Scientist: An aspartate sits on one of the target's helices, with glutamates around it and a tryptophan just beyond. The target is a DUF2199 domain-containing protein from Micromonospora zamorensis, and its partner is a 64-residue minibinder.

Target sequence: MCGVPHSGRAPSYRVEYPSMWRAEFVTDERSFLDEEQCVVQMRWFLVRARLVIPLEKRDGDIEWGVWVSLAEPDFERMDEYWLTPGRERQPPFPGVLDSALPGYATPTAGLPVLVHTSPVGIRPTVKVTDTTHELAREQQRGITVSRHEELNCLVRAL

Starting binder: MIELTREFLDEMSEMQPGGRVYFSRRPKSLFERLRNGEKLSPEEREQLRAYLDWKYERFLRALR

Folding the sequences together gives this model.
């Protein structure tokens, strides 16, 4: 049972690795992983993004650090402009949510998303585009305080 | 800040390809143009410098 009340803004949670990352890839010349980007065997191209779910009728949100896979050309474009002021005016990039998040009846890994760049120094944000999935509806409408507490307890039990 | 000297450009060319850091085609193209003696615009030169500065630091971290 999650027993400790939490004050302040919603806690953040981040997924440490893309789902296909393996420890032996540290020495693989076709792979790399850091805080912002991951390439797996020149086959998977991923960025860390902020998945934000607003609180309903409240000034606040919950934010998860997730991995999103992109087509290589889109990954390359994000990489080329990584330090370029004004990059946030680019159209969003289609992608696939790689992270499996707790608290959803239907899996979140594999959902289609749009990745929106942010100003330099800020991770991109991600919105789920499959409007039939609960996560997409939560991003659009916001969540109740009760749902927010439920998700926080699930994350802390991990 | 990394200065784009001949020595640095030569060092960076030895890290590509097969290094542990992804290098995008456009910055790579700017890099090769500069190494071949072409003058880049001030804007292009600053773009390349910032990109290489960031990638060089990440490459060094990946070697550890």
């Amino acid at each position: 049972m999650c027993g400790v009340p939490h004050s302040g803004r919603a806690p953040s949670y981040r997924v440490e690795y893309p789902s296909m990352w393996r420890a032996e890839f540290v020495t693989d010349e076709r792979s790399f992983l850091d805080e912002e980007q991951c390439v797996v065997q020149m086959r998977w191209f991923l960025v860390r993004a902020r998945l934000v779910i607003p609180l309903e009728k409240r000034d606040g949100d919950i934010e998860w650090g997730v991995w999103v896979s992109l087509a290589e050309p889109d990954f390359e474009r994000m990489d080329e402009y990584w330090l370029t002021p004004g990059r946030e005016r680019q159209p969003p990039f289609p992608g696939v949510l790689d992270s499996a998040l707790p608290g959803y009846a239907t899996p979140t890994a594999g959902l289609p998303v749009l990745v929106h760049t942010s100003p330099v120094g800020i991770r991109p944000t991600v919105k789920v585009t499959d409007t039939t999935h609960e996560l997409a509806r939560e991003q659009q409408r916001g969540i109740t305080v009760s749902r927010h507490e439920e998700l926080n307890c699930l994350v802390r039990a991990l | 800040m990394i200065e784009l000297t001949r020595e640095f450009l030569d060092e960076m060319s030895e890290m590509q390809p097969g290094g542990r850091v992804y290098f995008s085609r456009r910055p790579k193209s700017l890099f090769e143009r500069l190494r071949n003696g072409e003058k880049l615009s001030p804007e292009e030169r600053e773009q390349l410098r910032a990109y290489l500065d960031w990638k060089y630091e990440r490459f060094l971290r990946a070697l550890r």

Colleague: That aspartate is the target's D79, and its neighbours include E76, E80 and W82. Every structure and every gain or loss I describe is a computational estimate, not a measurement.

Scientist: How does R26N in the binder affect binding strength?

Colleague: Predicted strength decreases. R26, in the second helix, rests against the target's E80. Asparagine is shorter and uncharged, so it may suit that acidic neighbour less well, but the variant's placement is too uncertain to tell.

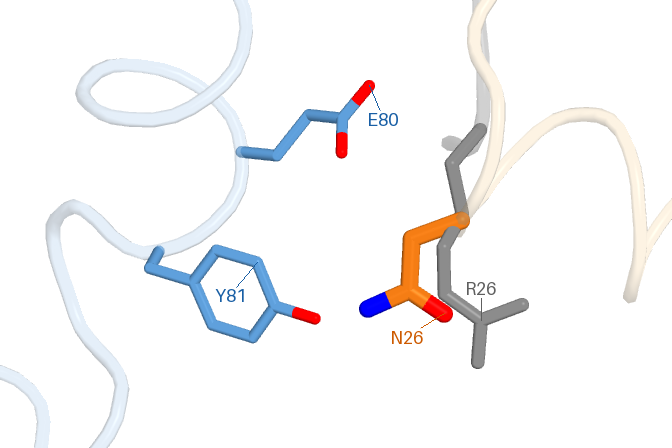
R26N overlaid on the earlier pose near target E80 and Y81, with the old side chain gray, the new one orange and target residues blue. The close-ups each come from a single predicted structure, whose polar contacts are dashed; the text goes by what most predictions agree on, which may be fewer bonds.

Scientist: Does Y51F retain, exceed or fall short of the starting design's binding?

Colleague: It falls short in the prediction. Y51, in the third helix, packs against and hydrogen bonds to the target's D79. No reliable pose emerges for phenylalanine, but it lacks only the hydroxyl, which suggests that bond matters.

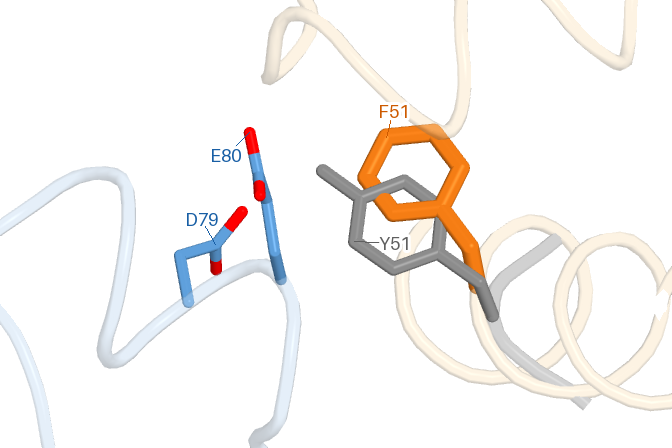
Y51F overlaid on the earlier pose, beside target D79 and E80.

Scientist: Does the binder bind better with Y22E+A50L?

Colleague: No, it is predicted to bind worse, with no dependable pose. The loop residue Y22 lies against the target's F32, V39, M42 and F75 and hydrogen bonds to E76, while A50 only grazes target L83. Glutamate seems ill suited to a greasy patch edged with acids, though either substitution could be responsible.

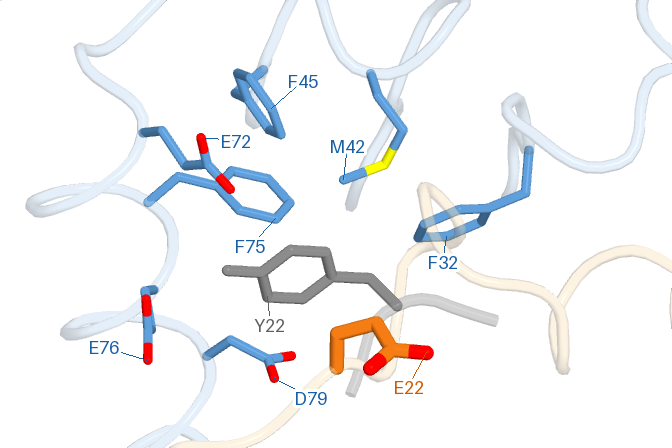
Y22E overlaid on the earlier pose, near target F32, M42, F75 and E76.

Scientist: Is F23L+W54Y a tighter or a looser binder?

Colleague: Tighter, as modelled. Y54, in the third helix, keeps tryptophan's packing against the target's W82 and L83 and adds a hydrogen bond to W82. In the loop, F23 has no consistent contact, and L23 just brushes target D79. The new bond is a plausible cause, but the substitutions come together. Both enter the running best.

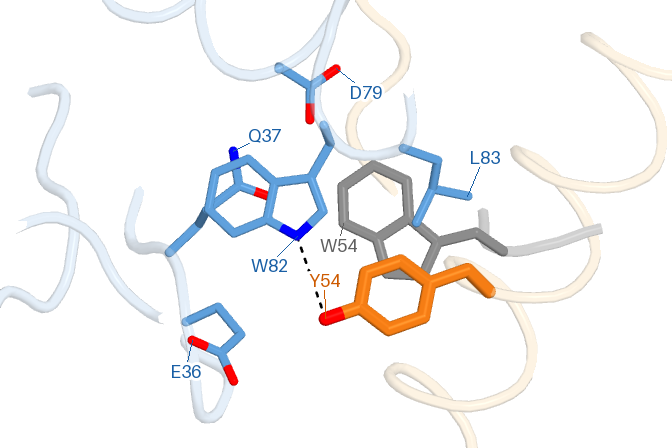
W54Y beside target D79, W82 and L83.

Scientist: Should I expect G18R+Y54A to leave binding intact or change it?

Colleague: Expect a change for the worse. G18, in the first helix, skims the target's E29, R30 and S31. Arginine adds bulk there, while alanine removes the ring that meets target W82 and L83. Either might hurt, and the pose is unresolved.

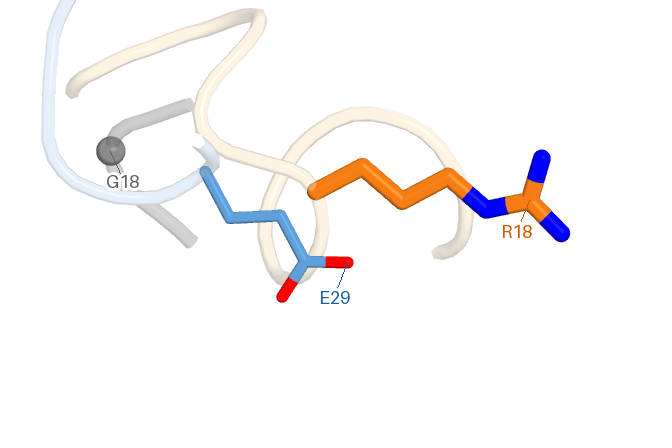
G18R overlaid on the earlier pose, near target E29.

Scientist: What is the impact of Y22W+Y54E?

Colleague: Computed binding strength drops sharply, leaving no trustworthy pose. Tryptophan may fit poorly where Y22 meets the target's F32 and F75, and it has no hydroxyl for E76. Glutamate at 54 puts charge where a ring meets target W82 and L83.

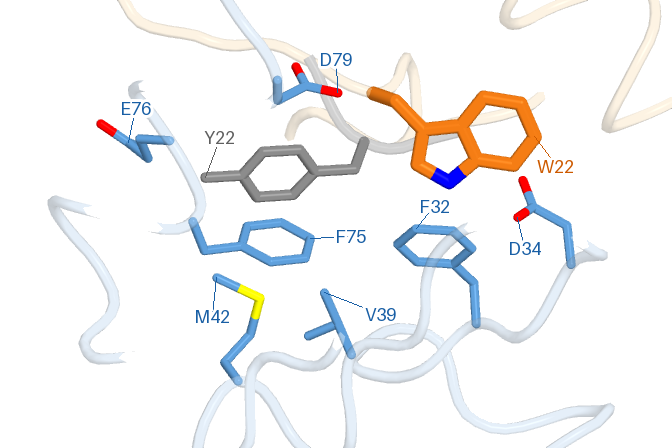
Y22W overlaid on the earlier pose, near target F32, V39, F75 and E76.

Scientist: How does P27I+A50G compare with the running best?

Colleague: It falls far short in the prediction and has no convincing placement. The contacts explain little: P27 has no consistent partner here, and A50 hardly reaches the target's L83. Glycine may loosen the third helix, or losing proline may reshape the start of the second.

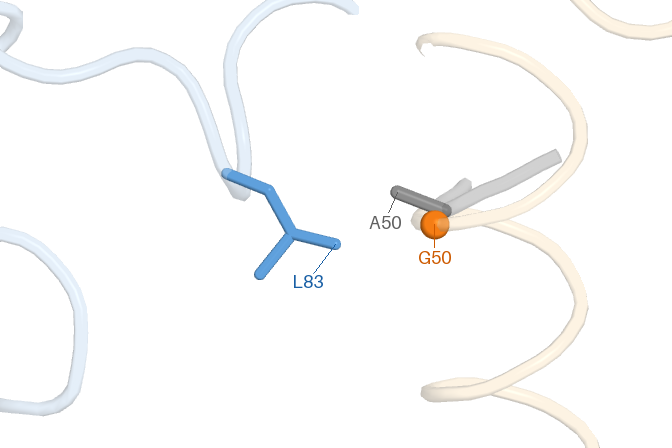
A50G near target L83.

Scientist: Is binding better with G19T+R61Y?

Colleague: No, the prediction is worse, and the pose uncertain. G19, in the loop, makes a backbone-to-backbone hydrogen bond with the target's E29, and R61, in the third helix, forms a salt bridge with target E35. Branched threonine may restrict a backbone shape that glycine allows, and tyrosine cannot supply the charge.

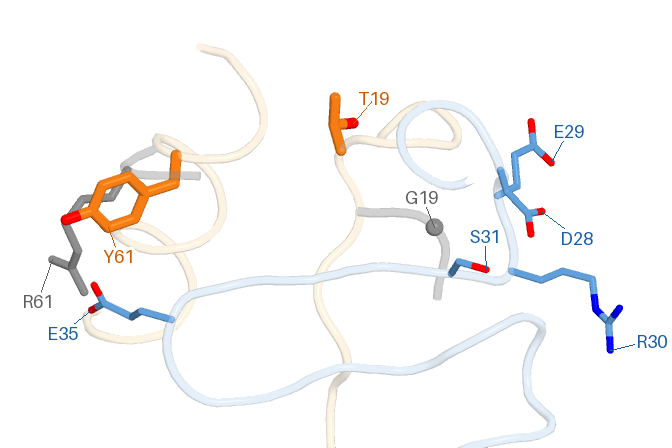
G19T+R61Y overlaid on the earlier pose, near target E29, S31 and E35.

Scientist: Is P17A tighter or looser than the running best?

Colleague: Tighter, by the computed estimate, so it carries forward. Both residues only graze the target's E29. Binder Y22 and S24 even lose packing against target D79, and S24 loses its backbone hydrogen bond there, so contacts don't explain the gain. Alanine may simply suit the first helix better than proline.

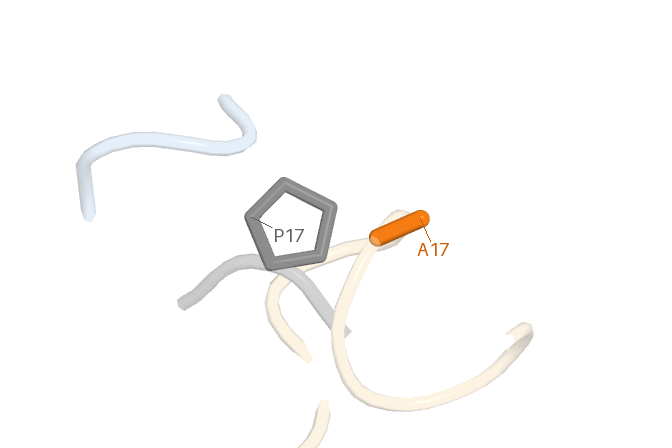
P17A with the old binder overlaid on the new pose, and no target residue close enough to draw.

Scientist: Does S24V+R58V leave binding intact?

Colleague: It is predicted to change it greatly for the worse, with no reliable pose. S24, in the loop, hydrogen bonds to the target's D79 and packs against E80. R58, in the third helix, forms a salt bridge with target D34, hydrogen bonds to Q37 and leans on E36. Valine's side chain can make none of those polar bonds.

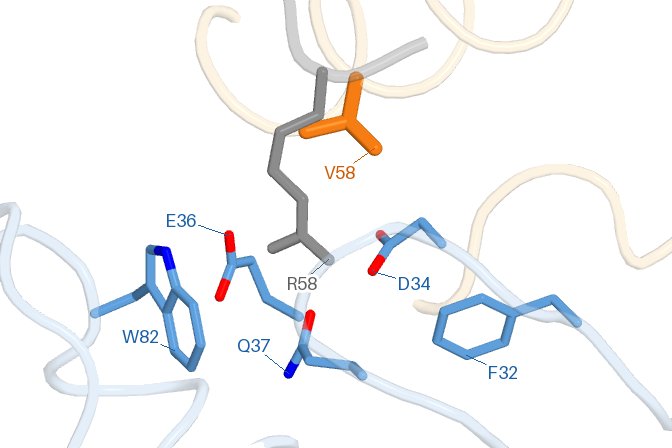
R58V near target D34, E36 and Q37.

Scientist: What does S24R alone do to binding strength?

Colleague: Predicted strength decreases steeply. A positive charge might seem welcome among acids, but serine's small hydroxyl already bonds to the target's D79. I infer that arginine is too large for this spot, though its placement is unresolved.

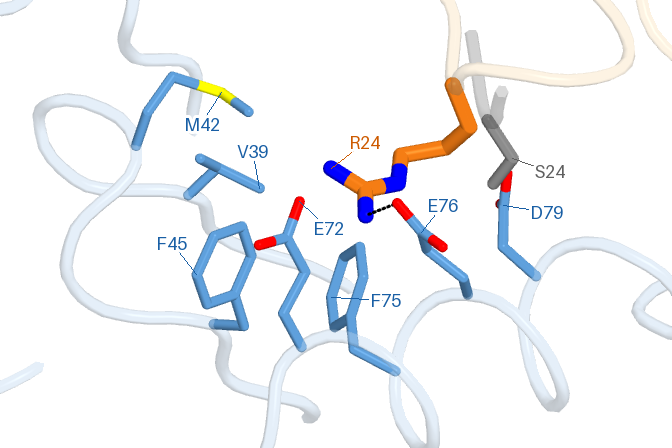
S24R near target F75, E76 and D79.

Scientist: Does A17P+Y54W retain, exceed or fall short of the running best?

Colleague: It falls far short as modelled, without a dependable pose. This restores proline to the first helix and removes the hydroxyl from the residue that bonds to the target's W82. L23 remains, so it appears unable to sustain the earlier gains alone.

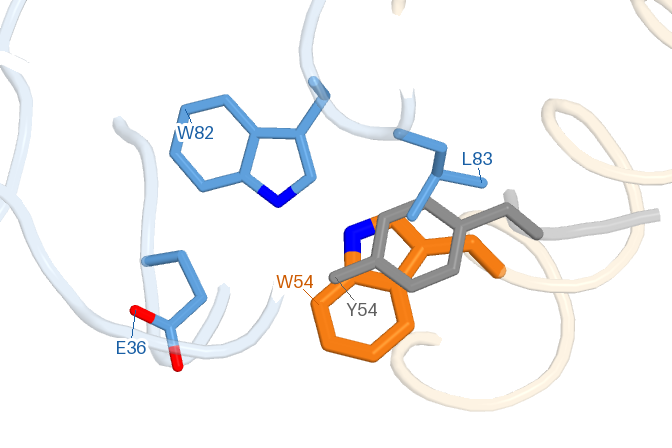
Y54W beside target E36, W82 and L83.

Scientist: Does Y51F+R58E bind better?

Colleague: No, much worse in the prediction, and its position on the target is unclear. Y51F again removes the hydroxyl that bonds to target D79. R58E puts a negative charge facing target D34 and E36, where repulsion probably adds to the cost.

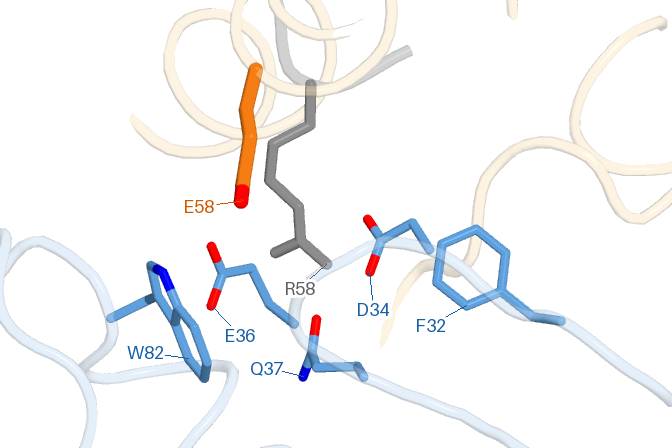
R58E overlaid on the earlier pose, near target D34, E36 and Q37.

Scientist: Is R26L+Y51M tighter or looser?

Colleague: Looser, as computed. L26 packs against the target's E80, which R26 only brushes in the running best, and binder Y22 and S24 regain contacts with target D79. However, binder S24 and P27 lose their packing on E80, and M51 merely skims D79 with no hydrogen bond. That fits the Y51F result, though this pair doesn't isolate position 51.

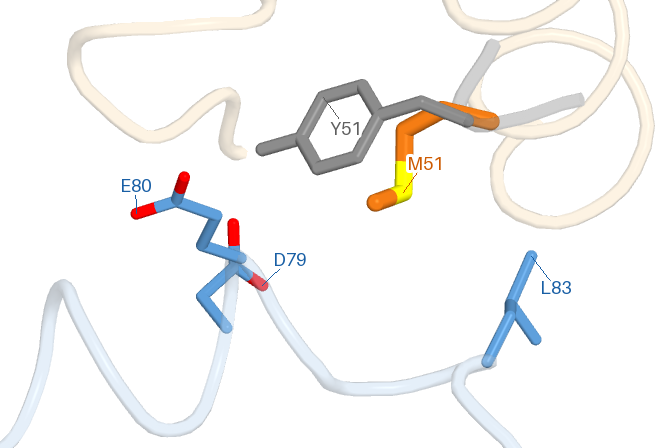
Y51M near target D79, E80 and L83.

Scientist: Should I expect R25H+R58N to change binding?

Colleague: Yes, expect it to be far worse. H25, in the second helix, keeps the backbone hydrogen bond to the target's E76 but loses arginine's packing there. N58 hydrogen bonds to target D34, giving up the salt bridge and the contacts with E36 and Q37. A short, neutral side chain seems a poor stand-in for R58, although histidine may contribute.

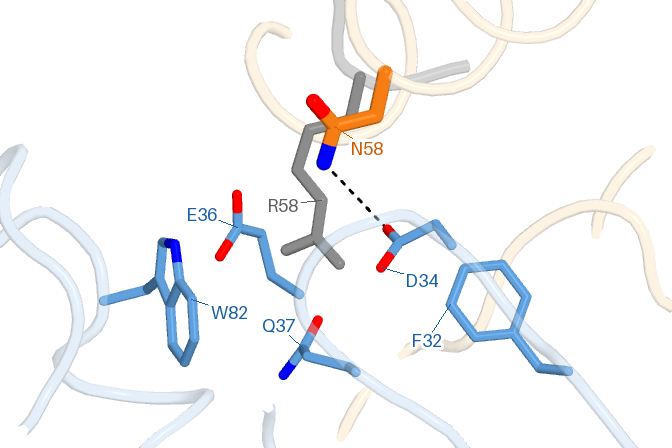
R58N near target D34, E36 and Q37.

Scientist: What is the impact of G18A+R25A?

Colleague: Predicted binding strength increases, and both join the running best. A25 also loses the packing on the target's E76 and keeps the backbone bond, so arginine's side chain looks dispensable. A18 grazes target E29 rather than V26 and may steady the first helix. Binder Y22 gains packing on E76, while S24 trades its packing on target E80 for packing and a backbone bond with D79. Neither substitution can take sole credit.

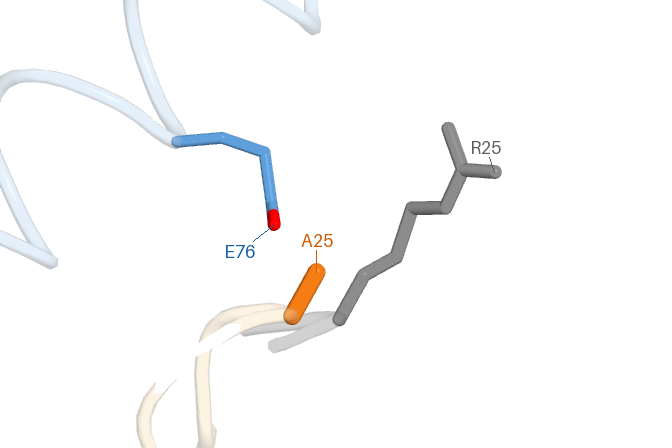
R25A beside target E76.

Scientist: Where does Q16A+S29E stand against the running best?

Colleague: It exceeds it in the prediction, and both carry forward. Neither binder position, in the first and second helices respectively, touches the target consistently before or after. Binder Y22 gains packing on target D79, while R26 loses a salt bridge with target E80. The contacts offer no clear reason; an effect on the binder's own fold is possible.

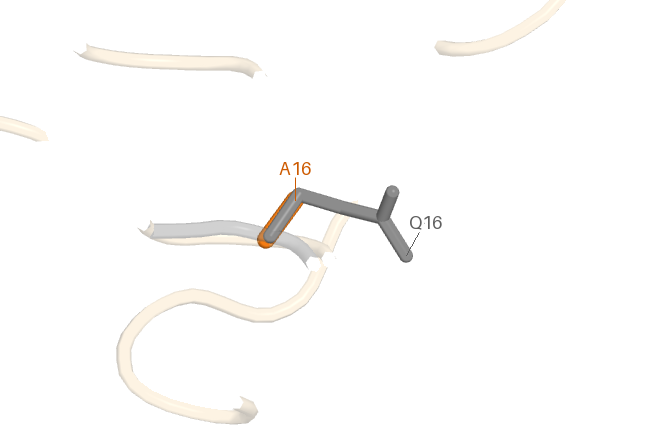
Q16A, with no target residue close enough to draw.

Scientist: Does the binder bind better with Y22L+S24E?

Colleague: No, it is predicted to be far worse, with no credible pose. Leucine lacks the ring that covers the target's F32, V39 and F75, and the hydroxyl that bonds to E76. Glutamate replaces the serine bonded to target D79, probably bringing both crowding and repulsion.

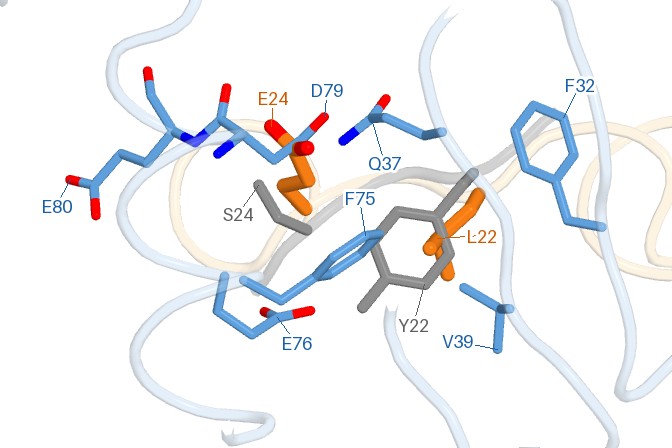
Y22L+S24E overlaid on the earlier pose, near target F32, F75, E76 and D79.

Scientist: Which design is best overall?

Colleague: The one carrying Q16A+P17A+G18A+F23L+R25A+S29E+W54Y. Its predicted binding is far better than the start's, and its interface is modelled with confidence.

Final binder: MIELTREFLDEMSEMAAAGRVYLSARPKELFERLRNGEKLSPEEREQLRAYLDYKYERFLRALR

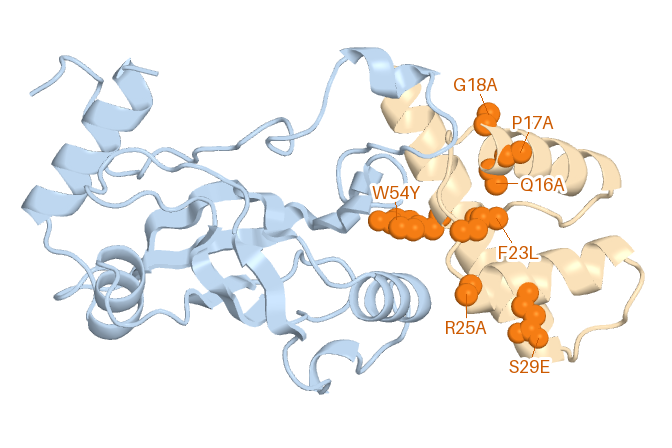
The final complex, with the target pale blue, the binder pale orange and side chains that differ from the start as orange spheres.

Scientist: So what does this target want from a binder?

Colleague: The predictions favor a binder that surrounds the target's D79 with a small hydroxyl side chain at S24, a tyrosine at Y51 and a positive charge at K55, though K55 is never varied. They favor tyrosine at binder position 22, covering target F32, V39 and F75 and bonding to E76, and at 54, against target W82 and L83. Long, positive side chains at binder R58 and R61 pair with target D34 and E35, while binder R26 and P27 rest on target E80. Position 25 reaches target E76 through its backbone, so alanine suffices, and alanine is also favored over proline at 17.

They argue against bulk at binder position 24, removing the hydroxyl at 51 and replacing R26 with asparagine. Variants that put acids at 22, 24, 54 or 58, remove the rings at 22 or 54, or shorten R58 also fare worse, but those lessons come from paired substitutions and are less certain.